# A helical minibinder against a bacterial GIY-YIG domain protein

The only phenylalanine in this binding site sat on a loop, surrounded by polar and charged neighbours. It belonged to the target, a bacterial GIY-YIG domain-containing protein, and the binder facing it was a 76-residue, three-helix miniprotein. All structures and binding effects here were estimates from structure prediction, and none was measured.

Target sequence: MVIGTHKVTLPPSMLQRGFWLYAWRVIAPDVQELVYVGRTGDNSSPNASPAYIRMGQHLGSAETQNALRKHLVNRGIPPETCQSFDLVAHGPIYPEVEKPENFSHEDQLLRKQLMEKHIPLRDIVGAMEKQLAEDLGKAGYTLLNTVKWRHKVDPELWKPIRAAFAEHFPRLKEVVDVR

Starting binder: DREYRRAQREFRRADRAAFRTYRRRGYRAGLRVFRRRKREAERRGVHADDDRFNQMFDEAMEYLEWLGKVRERQRR

In silico complex, binder last:
């Protein structure tokens, strides 16, 4: 048993609520590089949580409920044997939909109005989540997950975001971007 | 897909029950319904890849809490 003191530093900007796009980089015990792609702001409410909340969820011990741990275990890689976990998070691409301080609407109508604003933003970011996963795969990274989405990315929105991820996943620079 | 759709159905049932209880007894009671329904679904093996099941509940409960707190302020 090894007891240790461990430090994690979190930039305050990662506390911002909204639609985030992120990728995990995992270094397996055999030094293989594995990648997992995700986003925030996908659910049945008008809320969009910061990316840092996904850190605890993705690596938690509840195997049926943590996708990153689940994918590693399914490959025969206990997460505790990995050399490192890096989270590269970009955002918020859009802020969480603003909620009024005062309103007279029925609760159901209010929720419907907020969701009408939330869904289009979620769909935009979902398209970029899919495109990030596809581009990382084309660049030769090994993806732990498959991202399915029916909407196509807007190339003008995607271009600068892709460039930001390329600073941390340099093989992306070798892949032709969408037009 | 099939597991995601099952998780969505369980979430929608929980959401309806929680908001019904919220309207009668306030948001804290609604949050208790969310927690109970989530636990019950988990015991039946309901889950979804990529933590979507947890995300659905967490974000809906945050929303209900916000809404309930605003309504409490409005009564003053």
């Amino acid at each position: 048993m090894v007891i240790g003191t461990h430090k994690v530093t979190l930039p305050p900007s990662m506390l911002q609520r909204g639609f985030w796009l992120y990728a995990w980089r995992v270094i397996a015990p055999d030094v293989q590089e594995l990648v997992y792609v995700g986003r925030t702001g996908d659910n049945s409410s008008p809320n969009a949580s910061p990316a840092y909340i996904r850190m605890g969820q993705h690596l938690g011990s509840a195997e049926t409920q943590n996708a990153l741990r689940k994918h590693l275990v399914n490959r025969g890689i206990p997460p505790e044997t990995c050399q490192s976990f890096d989270l590269v998070a970009h955002g918020p691409i859009y802020p969480e939909v603003e909620k009024p301080e005062n309103f007279s609407h029925e609760d159901q109508l209010l929720r419907k109005q907020l969701m009408e604003k939330h869904i289009p933003l979620r769909d935009i970011v979902g398209a970029m989540e899919k495109q990030l996963a596809e581009d990382l795969g084309k660049a030769g990274y090994t993806l732990l997950n498959t991202v399915k989405w029916r909407h196509k990315v807007d190339p003008e929105l995607w271009k600068p975001i892709r460039a930001a991820f390329a600073e941390h996943f340099p093989r992306l620079k070798e892949v032709v971007d969408v037009r | 897909d099939r597991e995601y759709r099952r998780a969505q159905r369980e979430f929608r049932r929980a959401d309806r029950a929680a908001f019904r209880t919220y309207r009668r007894r306030g948001y804290r009671a609604g949050l208790r319904v969310f927690r109970r329904r989530k636990r019950e679904a988990e015991r039946r093996g309901v889950h979804a890849d990529d933590d979507r099941f947890n995300q659905m509940f967490d974000e809906a409960m945050e929303y209900l809490e916000w809404l309930g707190k605003v309504r409490e302020r409005q009564r003053r």

The binder's third helix made most of the starting contacts, running from the target's Arg39 and Arg54, past its Ser44–Ser49 loop, to that phenylalanine, Phe103. Each trial made one replacement in the template, meaning the best design so far, and was compared with it.

## Helix 1 and the start of helix 3

Trial 1 was F19Y, which was predicted to strengthen binding. The binder's Phe19, on helix 1, had packed against the target's Arg111, and tyrosine did the same, as either ring suits an arginine side chain. The hydroxyl found no hydrogen-bond partner on the target, and the binder's Glu59 lost a backbone hydrogen bond to the target's Asn47, so the contacts did not explain the gain. F19Y joined the template.

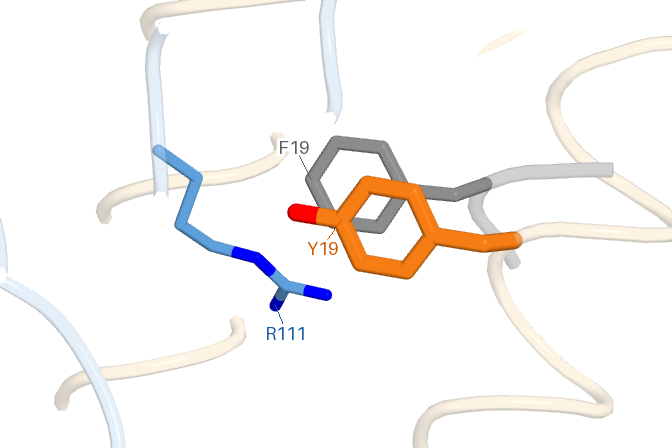
F19Y beside the target's Arg111, with the old side chain gray, the new one orange and target residues blue. Here and below, any dashes link polar atoms that lie close in one sampled model; the text follows the consensus of the predictions, so the two can differ.

In trial 2, the D51Q variant's predicted binding underperformed the template's. Early in helix 3, the binder's Asp51 had formed a salt bridge with the target's Arg54 and rested against its His58. Glutamine kept the histidine contact and hydrogen-bonded to the backbone of the target's Gln65, but could not replace the charge pair. The binder's Arg52 also lost its salt bridge to the target's Glu129. Ion pairs seemed to matter more here than a neutral hydrogen bond.

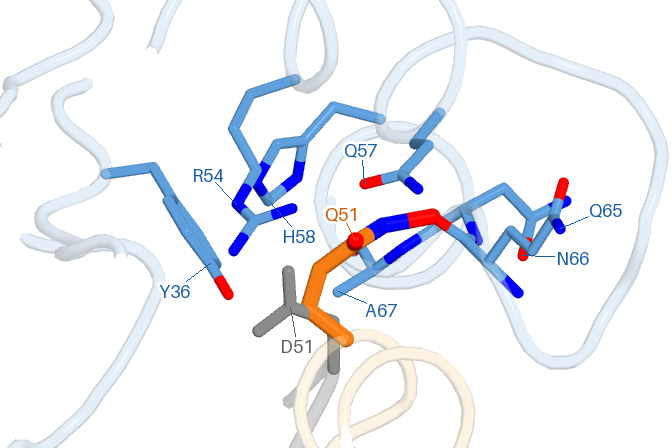
D51Q among the target's Arg54, Gln57, His58 and Gln65.

In trial 3, Y22K appeared to leave the modelled binder far worse at binding. The binder's Tyr22, on helix 1, had both packed against and hydrogen-bonded to the target's Asp107. Lysine made a salt bridge there instead, but the binder shifted, and its Asp51 and Arg52 lost their own salt bridges. The ring probably helped seat the helix in a way that a flexible charged chain could not.

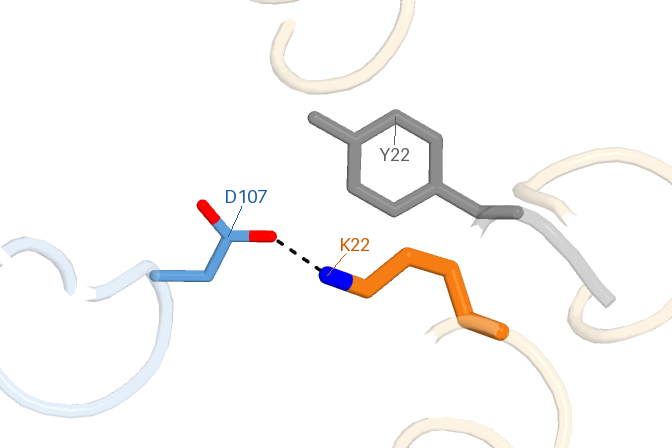
Y22K next to the target's Asp107.

When R52K was applied in trial 4, predicted binding went up. The binder's Arg52 had paired with the target's Glu129 while lying against the like-charged Arg39 and hydrogen-bonding to its backbone. Lysine gave up that hydrogen bond but kept the salt bridge and packing. The binder's Tyr4 gained hydrogen bonds to the target's Asp42 and Arg122, and its Gln55 settled against the target's Thr40. The smaller cation may have fitted more easily beside an arginine. The template now carried F19Y+R52K.

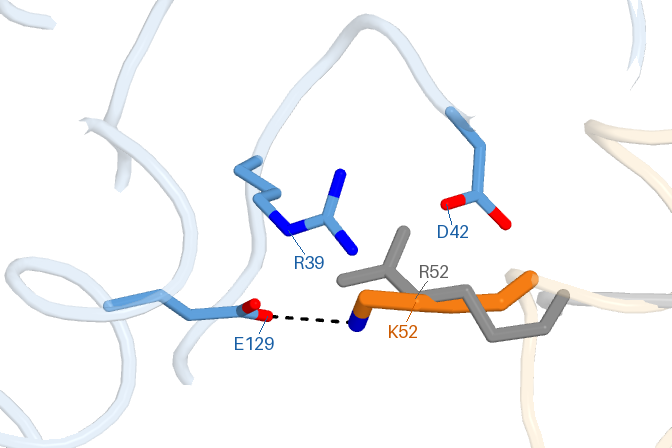
R52K with the target's Arg39, Asp42 and Glu129.

Trial 5 repeated D51Q on this new template, where it was predicted to weaken binding greatly. The salt bridge to the target's Arg54 vanished again, and this time glutamine only packed against the target's His58. The binder's Lys52 and Gln55 also came away from the target's Arg39 and Thr40, respectively. Losses in both backgrounds suggested that this spot wanted a negative charge.

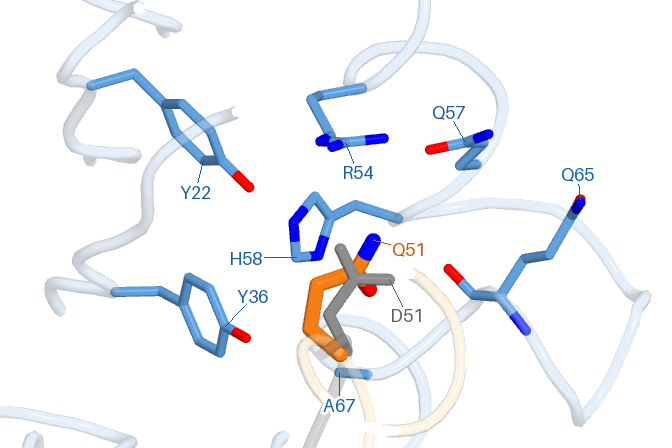
D51Q with the target's Arg54, His58 and Gln65 nearby.

## The middle of helix 3

In trial 6, the Q55G variant fell short of the template in predicted binding. The binder's Gln55 had lain against the target's Thr40 and Arg54, whereas glycine only grazed its Ser44 and Gln65. The binder moved, breaking its Asp51 salt bridge and bringing its Glu59 near the target's like-charged Asp42. Glycine likely removed a support, and it also tends to destabilize helices.

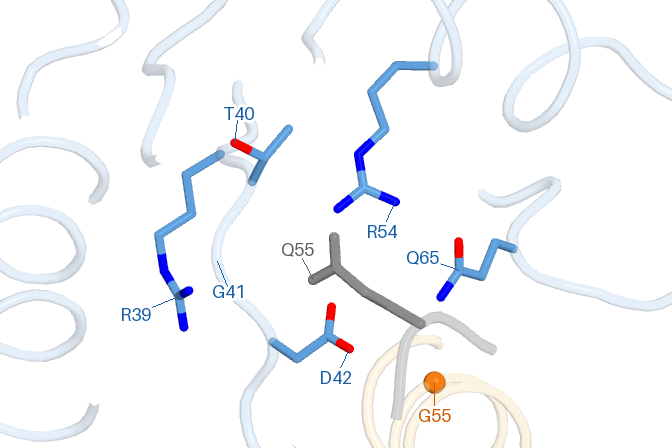
Q55G near the target's Thr40, Gly41, Arg54 and Gln65.

With E59W in trial 7, the model suggested a far poorer binder. The binder's Glu59 had nestled into a target loop, packing on Asn47 and making backbone-mediated hydrogen bonds with Ser45 and Ser49. The tryptophan variant could not be placed with confidence, so its contacts were unknown. A bulky ring was plausibly too much for this polar niche.

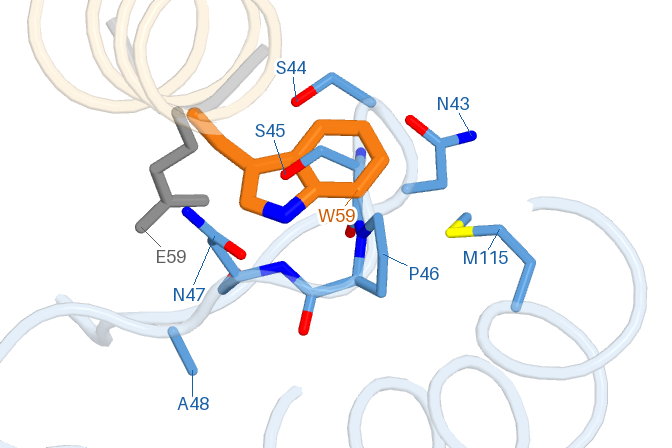
E59W laid onto the earlier design's pose, beside the target's loop from Asn43 to Ala48.

## Helix 3 along the target's loops

Applying V70L in trial 8 raised predicted binding. Near the end of helix 3, the binder's Val70 had packed on the target's Phe103, while leucine only brushed its Pro100, Glu101, Asn102 and Leu110. The binder's Trp66 moved from the target's Phe103 to Pro100, and its Arg71 gained a hydrogen bond to the Phe103 backbone. The benefit may have come from this rearrangement, or from leucine's greater preference for helices. The template became F19Y+R52K+V70L.

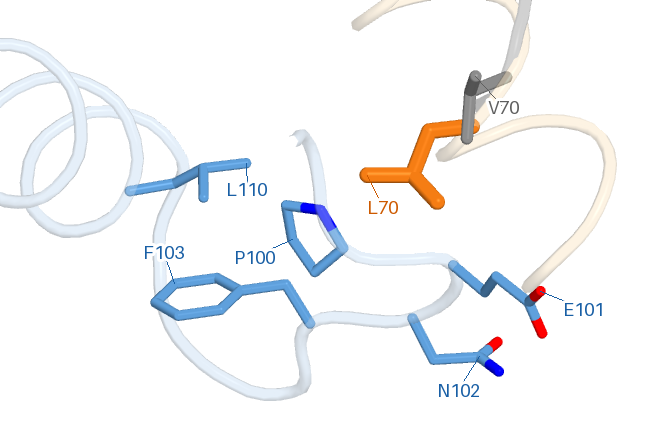
V70L facing the target's Pro100 to Phe103 and Leu110.

Trial 9, Y63L, was predicted to weaken binding sharply. The binder's Tyr63 had spanned a patch formed by the target's Pro46, Lys99, Arg111 and Leu114. Leucine reached only the proline. The long stems of lysine and arginine offer good surfaces for an aromatic ring, and a shorter hydrophobic side chain apparently could not cover them.

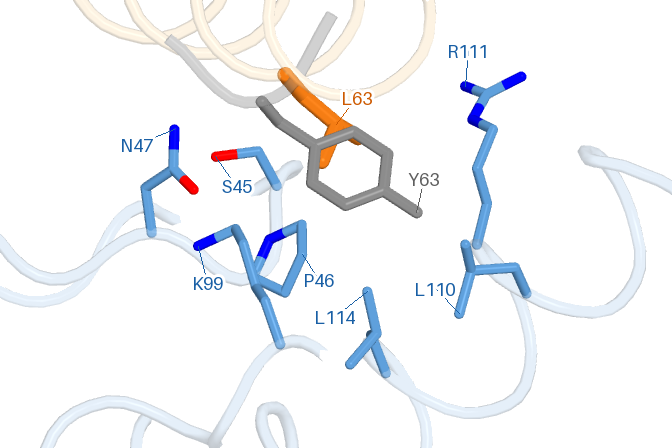
Y63L among the target's Pro46, Lys99, Arg111 and Leu114.

In trial 10, the W66E variant was computed to bind less well than the template. One turn further along, the binder's Trp66 had covered the target's Lys99, Pro100 and Leu110. Glutamate abandoned that surface and hydrogen-bonded to the target's Asn47 as the binder shifted. New polar contacts, including one from the binder's Arg23 to the target's Gln108, seemingly did not repay the lost packing.

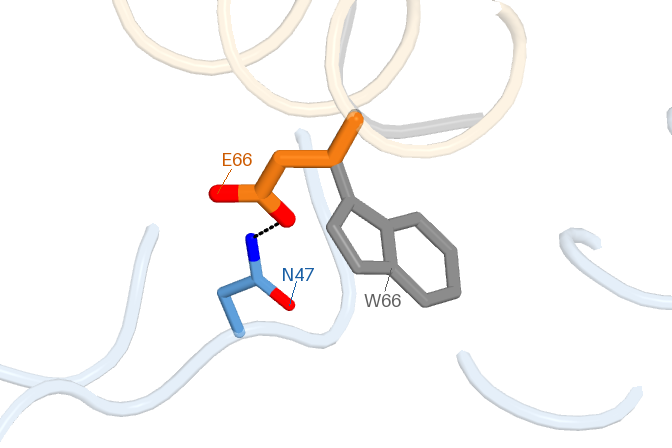
W66E near the target's Asn47, with the old binder laid onto the new pose.

In trial 11, Q55K left the binder looking much weaker in the model. In this template, the binder's Gln55 hydrogen-bonded to the backbone of the target's Gly41, besides packing on its Thr40 and Arg54. Lysine held no lasting contact, and the binder changed position. Repulsion from the target's Arg54 may have contributed, but since glycine had also lost ground, the glutamine's own fit was the likelier common factor.

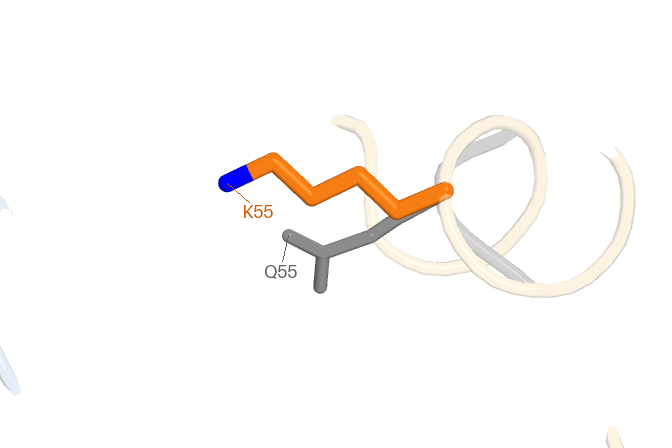
Q55K with the old binder laid onto the new pose and no target residue close enough to draw.

Once A60N was introduced in trial 12, predicted binding dropped steeply. The binder's Ala60 had only skimmed the target's Ser44 and Ser45. Asparagine hydrogen-bonded to the target's Arg111, but the binder slid into a different pose, losing the target contacts of its Asp1 and the hydrogen bonds of its Tyr4. Alanine probably served by being small and favoring a helix.

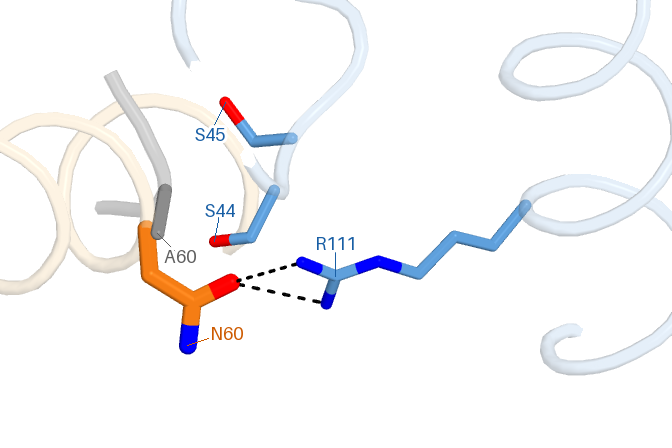
A60N with the target's Ser44, Ser45 and Arg111.

## Helix 2 and the polar side chains of helix 3

Trial 13 was E42R, with a predicted weakening of binding. The binder's Glu42, on helix 2, had packed on the target's Thr64. Arginine kept that contact and added a salt bridge to the target's Glu63, but also approached its positively charged Lys70. That repulsion, along with the binder's Lys52 leaving the target's Arg39, may have outweighed the new pair.

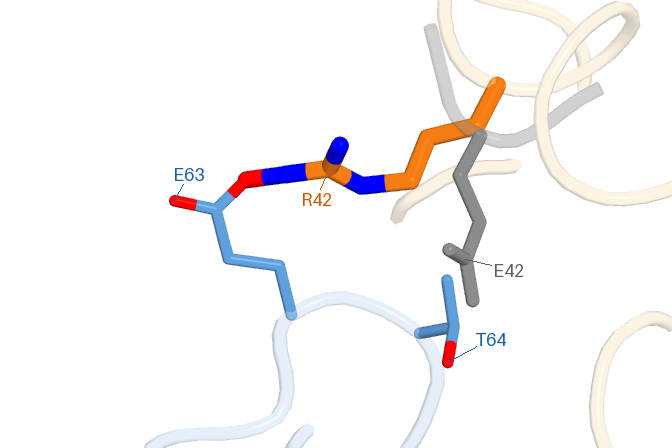
E42R beside the target's Glu63 and Thr64.

In trial 14, the R71K variant trailed the template in computed binding. Late in helix 3, the binder's Arg71 had formed a salt bridge with the target's Asp107 and hydrogen-bonded to the backbone of its Phe103 and His105. Lysine retained only the salt bridge. Charge alone seemed insufficient, as arginine's branched tip can engage several acceptors at once.

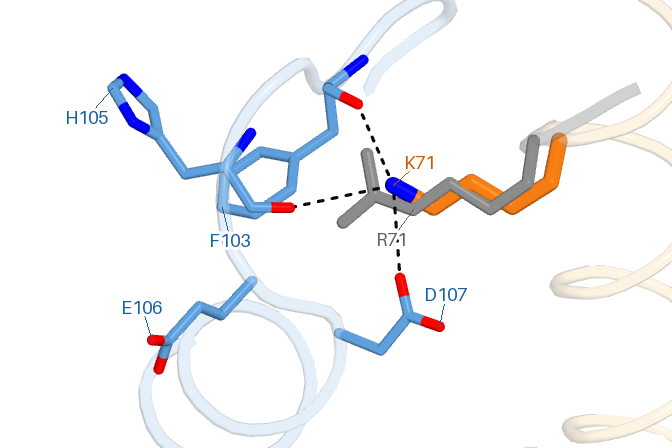
R71K with the target's Phe103, His105, Glu106 and Asp107.

In trial 15, D58L appeared to leave the modelled binder neither better nor worse at binding. The binder's Asp58 had hydrogen-bonded to the target's Gln57, and leucine packed on its Gln65 instead, apparently an even trade. The hydrogen bonds of the binder's Tyr4 disappeared here too, so their loss probably did not by itself explain the other setbacks. The template kept Asp58.

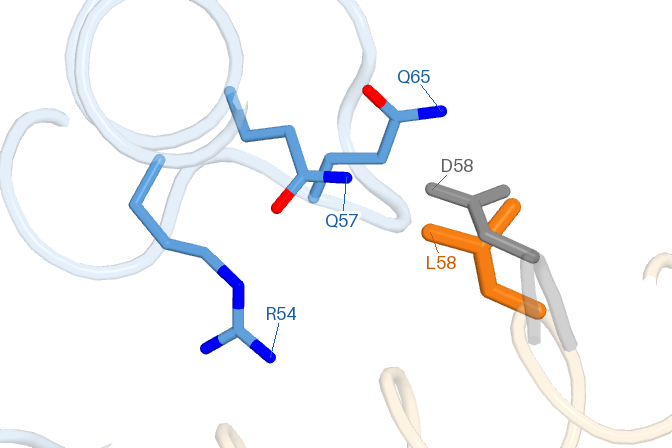
D58L near the target's Arg54, Gln57 and Gln65.

When R71F was made in trial 16, expected binding fell a long way. Phenylalanine could supply neither the salt bridge to the target's Asp107 nor the backbone hydrogen bonds, and it merely grazed the target's His105 while the binder shifted. The order of arginine, then lysine, then phenylalanine suggested that charge and hydrogen bonding each contributed.

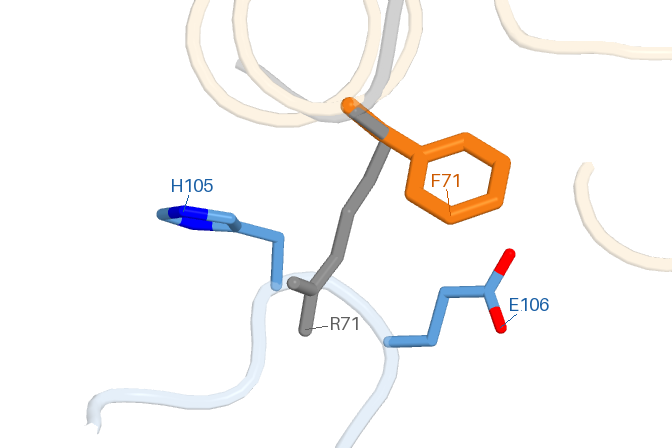
R71F near the target's His105 and Glu106, with the old binder laid onto the new pose.

## The interface as a whole

The best design carried F19Y+R52K+V70L. It was predicted to bind far better than the starting binder, with a confidently modelled interface.

Final binder: DREYRRAQREFRRADRAAYRTYRRRGYRAGLRVFRRRKREAERRGVHADDDKFNQMFDEAMEYLEWLGKLRERQRR

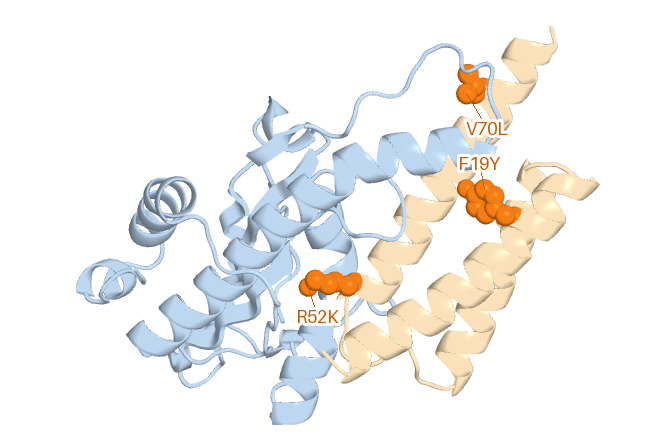
The final complex, with the target pale blue, the binder pale orange and the side chains that differ from the start as orange spheres.

The predictions favored an interface carried by the binder's third helix, with aromatic packing between charged anchors. At one end, they preferred Asp51 opposite the target's Arg54, Lys52 opposite its Glu129, and Gln55 against its Thr40 and Gly41. In the middle, they favored Glu59 and a small Ala60 beside the target's serine-rich loop, then Tyr63 and Trp66 over the surface around its Pro46, Lys99 and Leu110. At the far end, they preferred Leu70, with Arg71 engaging both the target's Asp107 and the nearby backbone.

Elsewhere on the binder, tyrosines were favored at positions 19 and 22, and glutamate over arginine at 42, while position 58 accepted either aspartate or leucine. The changes to avoid, by these predictions, were adding bulk at 59 or 60, removing the rings at 22, 63 or 66, neutralizing 51 or 71, and trading Gln55 for glycine or lysine. A new salt bridge or hydrogen bond was no bargain when it came with a shifted binder.